The target is an OB-fold domain-containing protein from Hyphomicrobiales, possibly just one domain of it: MNDIPAKPLPEISDLTKPFWDATRAGELRMQKCSQCGHIRYPVGPVCTACLEPEHTWEKMSGKGKVLAHLVFHQVYHKAWAKDAPYSVIMVQLPEGPRMFSDIEDPAHRYKDADLVGREVEVQFRPMSPDIVLPWFKPVE

The starting binder is a nanobody, numbered sequentially along its chain: EVQLVESGGGLVQAGESLRLSCAASGSISKIVSVGWYRQPPGKQREGVAAIHPTLGIFYAESVKGRFAISKANAKNTVYLQMNSLRPEDTAVYYCKVRLGDVRYWGQGTQVTVSS

A model of the two together, with the target as the first chain:
Amino acid sequence: MNDIPAKPLPEISDLTKPFWDATRAGELRMQKCSQCGHIRYPVGPVCTACLEPEHTWEKMSGKGKVLAHLVFHQVYHKAWAKDAPYSVIMVQLPEGPRMFSDIEDPAHRYKDADLVGREVEVQFRPMSPDIVLPWFKPVE
Amino acid sequence: EVQLVESGGGLVQAGESLRLSCAASGSISKIVSVGWYRQPPGKQREGVAAIHPTLGIFYAESVKGRFAISKANAKNTVYLQMNSLRPEDTAVYYCKVRLGDVRYWGQGTQVTVSS
């Protein structure tokens, strides 16, 4: 029997705290470079475009479009059966960054690439008193 | 007021090396952070390498393993060693320093890498 550990939660650091403060408040915020205006994700110490550390925290619209979609059928132990099949999507934000997200499919309706091109909107999922995860769902 | 003077640019063939220097002159106080930037033909200025005293040294992905930033504190001089140069490294290279809250830019030095 494969021993499946609990899914780890992100650690909050001084650098990441404003991101998690925002998700707890129902907002998706990302670093915007004070020198060049580039918006980056995941949270990092310097701009990926110009290496400047100074930044502000810009509120994202919370909208996106699915750029990639895979369905995982990992049914190899009883402990995993309740998680499979599951989808992972890559979401393109209009502000520039890309994010991975899980998406629920309890009726097992999706096939690979079904969601590509679909408009999605951020939702906020409480995982602990300190961590609220951003995730995306299709706009209906 | 601080002026920055870049030197060491020029025309080289692919695979060769160059070392850029950036010397600070004029009224110099404490340098807080330093960096090298470049503007390729027809493109926007981009970061190449930076030293941030409390964060460390950072490189653009396109130059990691080939370029090395360093500084000689006694001379207020910043260097960029550029190895294994490629035609896509062709650009005007600028140094930037931060002294207190003020940022200073050099006039730039042309680096041209031919195939």

The site is made of target loops: Q35, P45, V46 and the stretch from A49 to E54. The binder's framework Y37 and G47 hydrogen-bond to the backbone of target C50 and A49, respectively. From CDR2, A50, H52, L55 and F58 meet the target's nonpolar P45, V46, L51 and P53. From CDR3, K96 and R103 pair with target E52, and K96 also reaches Q35. All structures and outcomes here are computed, and none has been tested experimentally.

## Design 1: H52N/L55Y/Y59N

Flag on H52N/L55Y/Y59N: a large predicted affinity loss. Binder H52 had hydrogen-bonded to the target's L51 backbone and, with L55, covered target P53, while Y59 only grazed L51. The variant cannot be placed reliably. Disturbing the cover over the proline is a plausible cause, but the mutations cannot be separated.

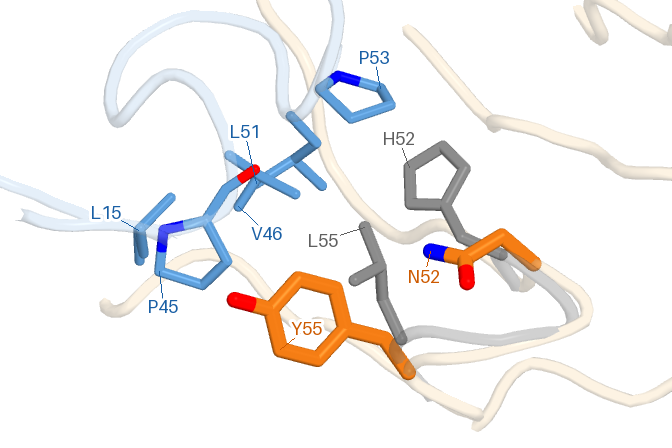
L55Y and H52N, overlaid on the starting pose near target P45, V46, L51 and P53, with old side chains gray, new ones orange and target residues blue. Here and below, any dashes link polar atoms that lie close in one sampled model; the text goes by what most predictions agree on, which may be fewer bonds.

## Design 2: I31A

When I31A is modeled, the complex is greatly stabilized. Neither isoleucine nor alanine at this CDR1 position touches the target steadily. Elsewhere, binder R103 gains a salt bridge to target E54, and K96 loses its hydrogen bond to Q35. The effect is presumably indirect, perhaps through how the loops settle. I31A is carried forward as the running best.

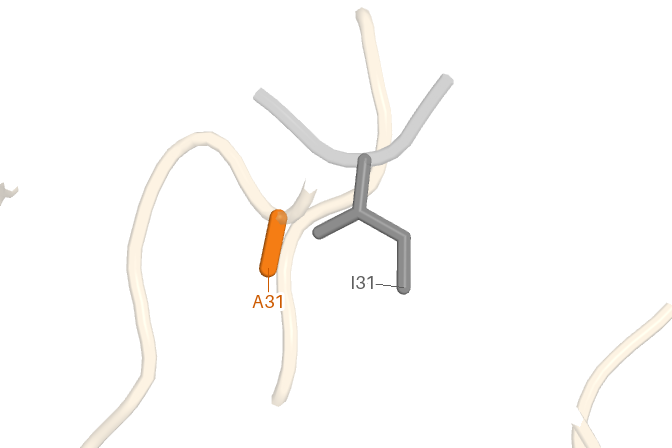
I31A, with no target residue near enough to draw.

## Design 3: H52T/L55Y/F58N

In the H52T/L55Y/F58N variant, predicted recognition is far poorer than in the running best. No dependable binding mode emerges. Binder H52 and L55 are both replaced again, and the F58 ring that lay against target P45 and V46 becomes a small amide, probably a poor partner for that nonpolar surface.

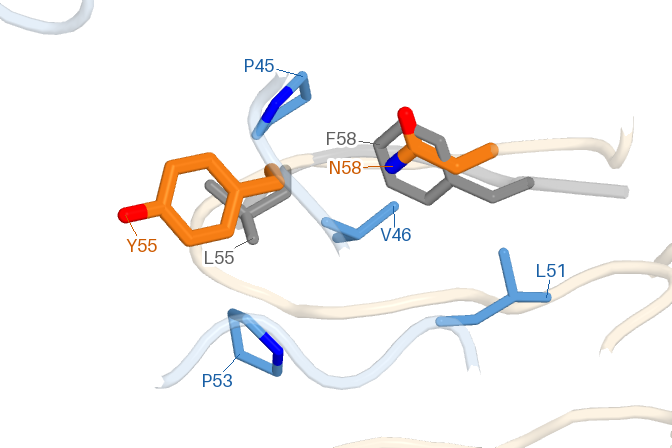
L55Y and F58N beside target P45, V46, L51 and P53.

## Design 4: S29A/K30G/R103Y

Flag on S29A/K30G/R103Y: a possible affinity loss. Binder positions 29 and 30 make no lasting contact before or after. R103 had salt bridges to target E52 and E54, whereas tyrosine rests against Q35 and hydrogen-bonds to it. That neutral contact seems a poor exchange for charge pairing.

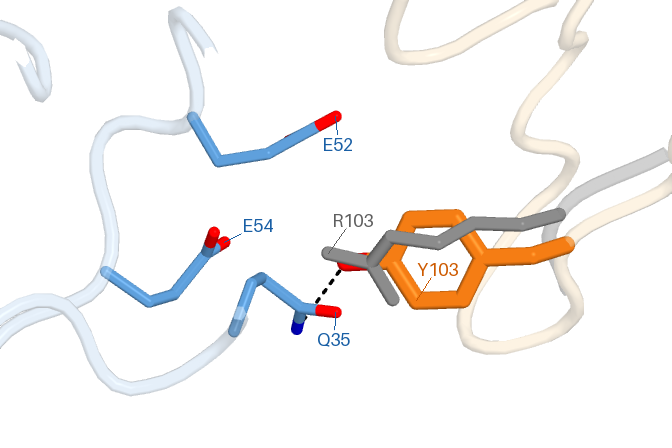
R103Y with target Q35, E52 and E54.

## Design 5: A50S/L55M/Y59H

When A50S/L55M/Y59H is modeled, the complex is destabilized. Binder S50 still touches target L51, M55 still touches target P53, and position 59 loses only a marginal contact with L51. Serine may suit a leucine neighbor less well than alanine, but the contacts hardly explain the loss.

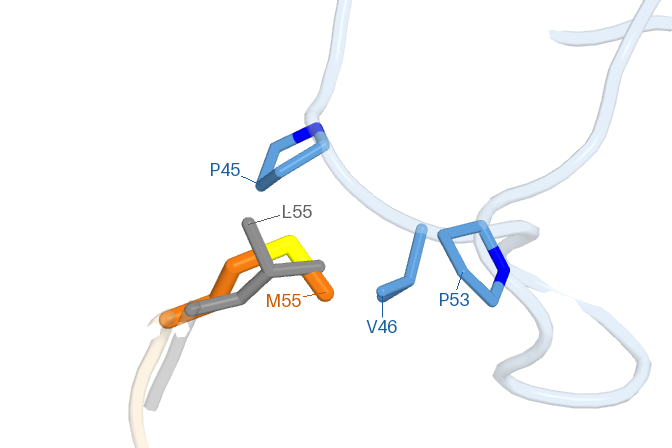
L55M near target P45, V46 and P53.

## Design 6: S29A/K30G/V32R

In the S29A/K30G/V32R variant, predicted recognition about equals that of the running best. Binder V32 made no steady contact, and arginine there forms a salt bridge with target E54, to no net benefit. Positions 29 and 30 remain uninvolved. Their mutations being tolerated here points toward R103Y as the problem in design 4.

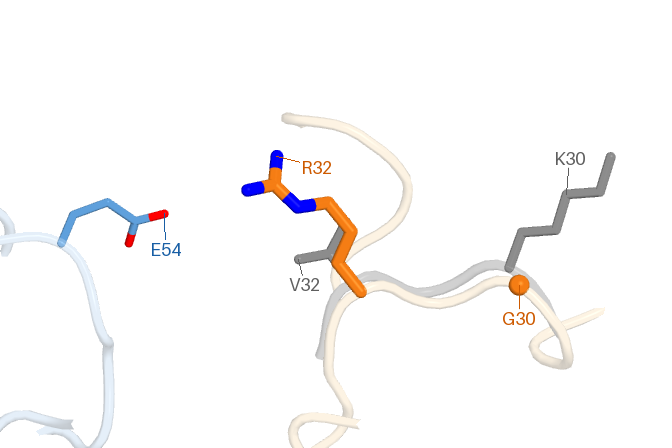
V32R and K30G, with target E54.

## Design 7: A50Y/K96L/R103K

Flag on A50Y/K96L/R103K: a large predicted drop in affinity. The model finds no convincing placement. Tyrosine may crowd target L51 where binder A50 fitted, leucine cannot replace K96's salt bridge to E52, and lysine lacks the broad guanidinium with which R103 engaged E52 and E54. Any of these could contribute.

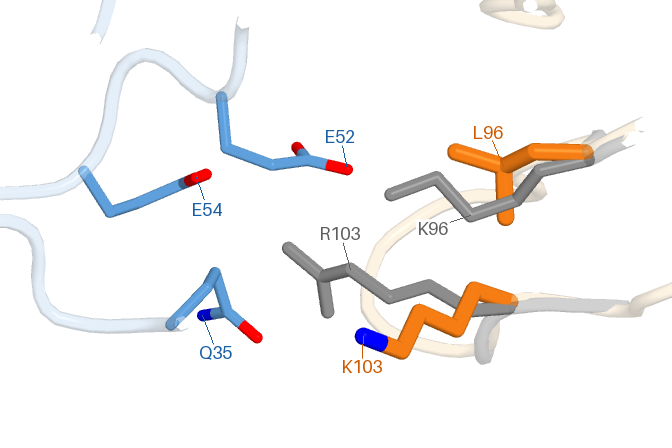
R103K and K96L, overlaid on the earlier pose beside target Q35, E52 and E54.

## Design 8: K30G

When K30G is modeled alone, the complex is essentially unaffected. Neither residue at this CDR1 position engages the target, so this lysine appears dispensable despite the acidic site. The running best is still I31A.

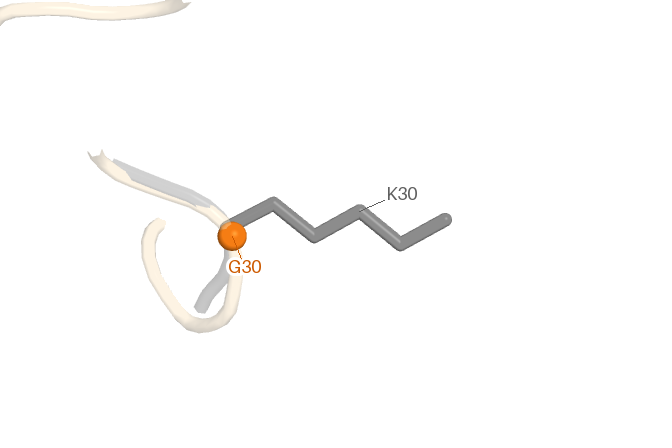
K30G, with no target residue within drawing range.

## Design 9: L55F/F58Y/R98P

In the L55F/F58Y/R98P variant, predicted recognition is much poorer, and the binding mode is uncertain. In the running best, CDR3's R98 forms salt bridges with target E52 and E54. Proline removes that charge and constrains the loop. The other mutations add bulk beside target P53 and a hydroxyl near P45 and V46, so the blame may be shared.

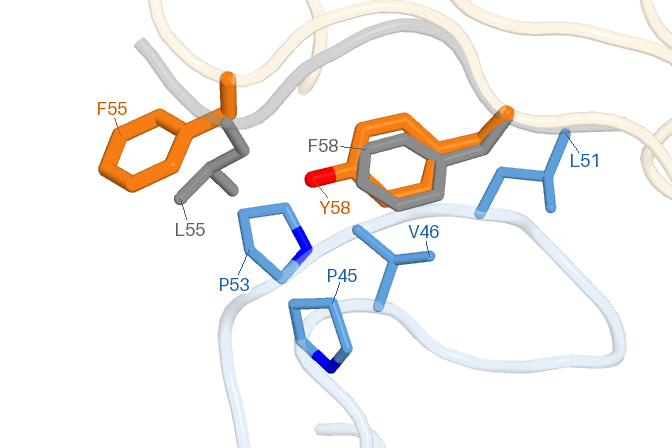
L55F and F58Y, overlaid on the earlier pose near target P45, V46, L51 and P53.

## Design 10: R103P

Flag on R103P: a large expected affinity loss. This mutation alone leaves the binder without a reliable placement. Proline cannot make the arginine's salt bridges to target E52 and E54. It also lacks a backbone NH and may distort the base of CDR3, which could explain why it fares worse than the tyrosine variant.

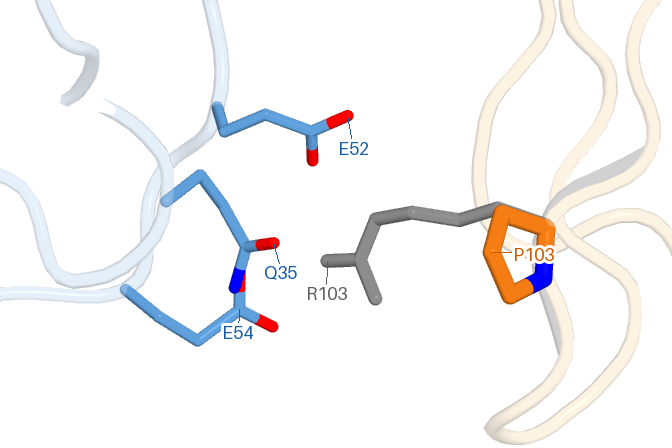
R103P, overlaid on the earlier pose with target Q35, E52 and E54.

## Design 11: V32K/P53S/L99F

When V32K/P53S/L99F is modeled, the complex is stabilized. Binder K32 gains a salt bridge to target E54 that valine could not make. The binder's own position 53 in CDR2 and position 99 in CDR3 have no steady target contact before or after. This design cannot apportion the credit, and all three mutations join I31A in the new running best.

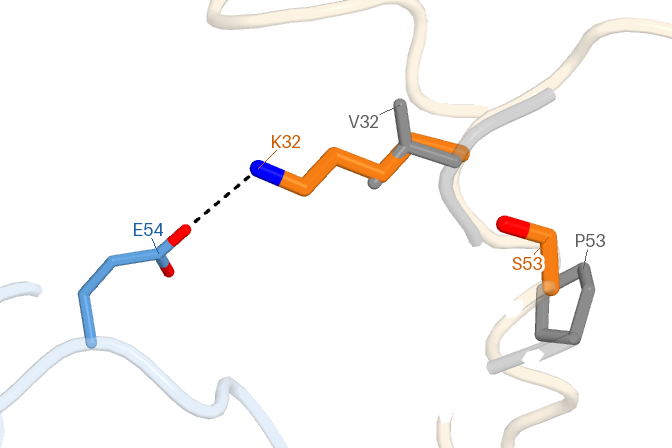
The binder's V32K and P53S, with target E54.

## Design 12: K32V

In the K32V variant, predicted recognition roughly matches the running best. Restoring valine removes the salt bridge to target E54 at no evident cost, echoing design 6. The preceding gain therefore probably comes from P53S, L99F or both, by a route the contacts do not reveal. The running best keeps K32.

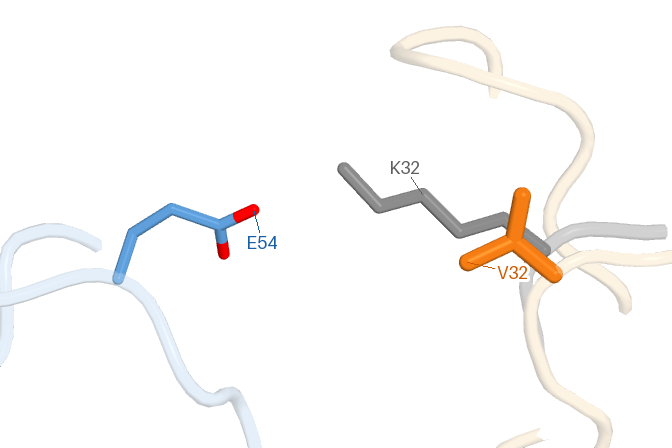
K32V beside target E54.

## Design 13: K32H/H52F/R103K

Flag on K32H/H52F/R103K: a steep predicted fall in affinity. No trustworthy complex emerges. Binder K32's link to target E54 has just looked expendable, so suspicion falls on the others. Phenylalanine cannot make H52's hydrogen bond to the target's L51 backbone. Lysine may not reproduce R103's contacts, which are now a hydrogen bond to Q35 and a salt bridge to E52.

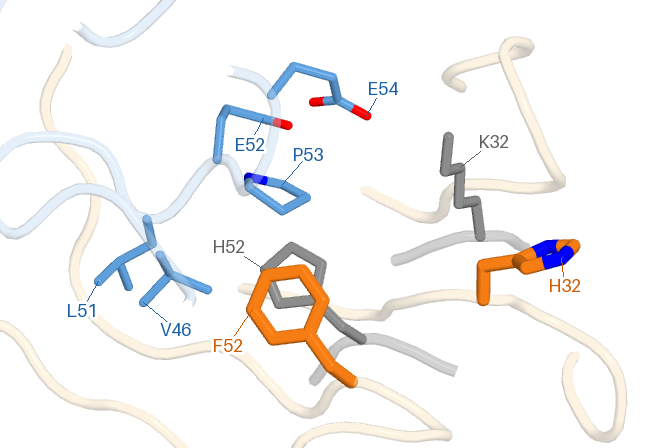
H52F and K32H, with target V46, L51, E52, P53 and E54.

## Design 14: L55F/F58I/K96S

When L55F/F58I/K96S is modeled, the complex is strongly destabilized. Binder F55 spreads from target P53 onto P45 and V46, while I58 keeps V46 and trades P45 for L51. S96 loses the salt bridge to E52, and K32 lets go of E54. Binder S33 now hydrogen-bonds to E52 and R98 leans on Q35. The new contacts apparently cannot offset the lost charge pairing, though the reshuffled packing may itself be unfavorable.

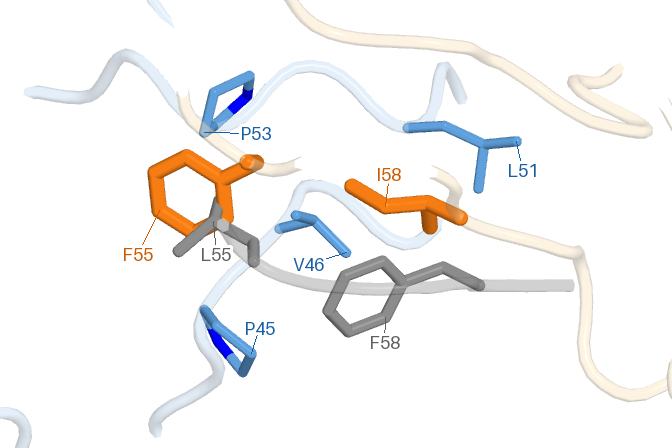
L55F and F58I against target P45, V46, L51 and P53.

## Design 15: A50P

In the A50P variant, predicted recognition is far poorer than in the running best. Proline still contacts target L51, as alanine did. However, binder Y37 loses its packing and backbone hydrogen bond with target C50, and bonds to E52 instead. Proline likely distorts the binder's strand or shifts the target loop, displacing a framework contact.

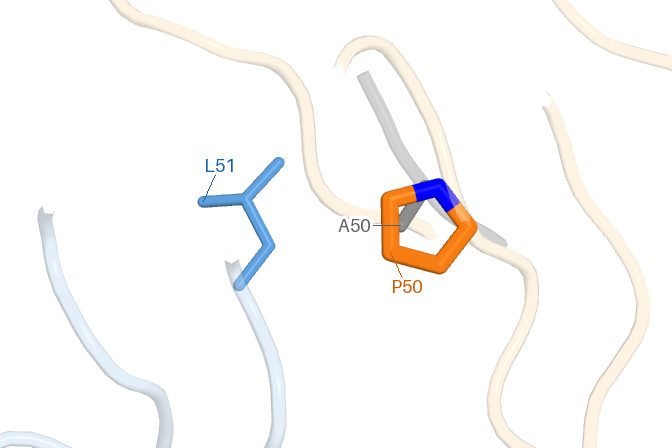
The binder's A50P next to target L51.

## Design 16: R103G

Flag on R103G: a possible affinity loss. Glycine gives up the hydrogen bond to target Q35 and the salt bridge to E52, and a new hydrogen bond from binder Y37 to E52 does not appear to compensate. This single mutation supports a role for the arginine side chain, and its milder cost suggests that proline did additional backbone damage.

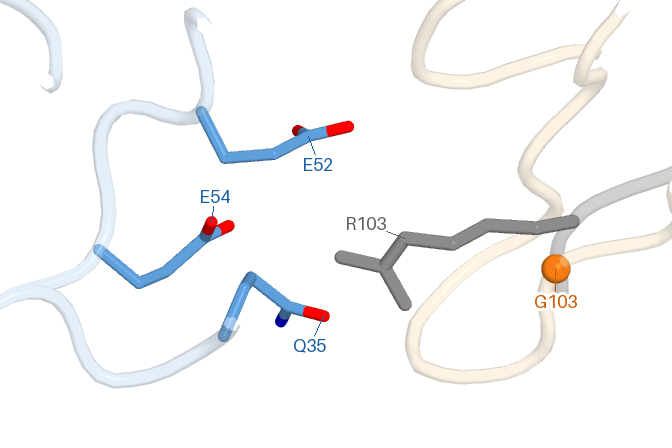
R103G with target Q35, E52 and E54.

## What the target wants

The best design overall is design 11, carrying I31A/V32K/P53S/L99F: EVQLVESGGGLVQAGESLRLSCAASGSISKAKSVGWYRQPPGKQREGVAAIHSTLGIFYAESVKGRFAISKANAKNTVYLQMNSLRPEDTAVYYCKVRFGDVRYWGQGTQVTVSS

It is predicted to bind far better than the start, with moderate confidence in the modeled interface.

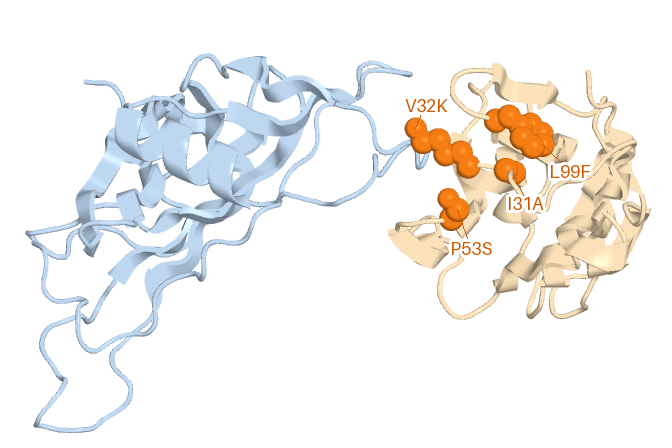
The final complex, with the target pale blue, the binder pale orange and side chains that differ from the start as orange spheres.

The predictions favor a binder that holds the target loop's backbone, covers its nonpolar residues and meets E52 with positive charge. Binder Y37 and G47 supply backbone contacts at target C50 and A49, though neither was mutated. CDR2 does best with small A50 against target L51, H52 bonding to that residue's backbone, aliphatic L55 over target P53, and aromatic F58 on P45 and V46. In CDR3, K96, R98 and R103 converge on target E52. The evidence is most direct for R103, since H52, L55, F58, K96 and R98 were changed only in combinations.

The predictions disfavor proline at binder positions 50 and 103, loss of CDR3's basic side chains, and wholesale replacement of the CDR2 contacts. An extra salt bridge from position 32 to target E54 adds little. The modeled gains seem instead to come from residues without steady target contact: alanine at 31, and probably serine at 53, phenylalanine at 99 or both.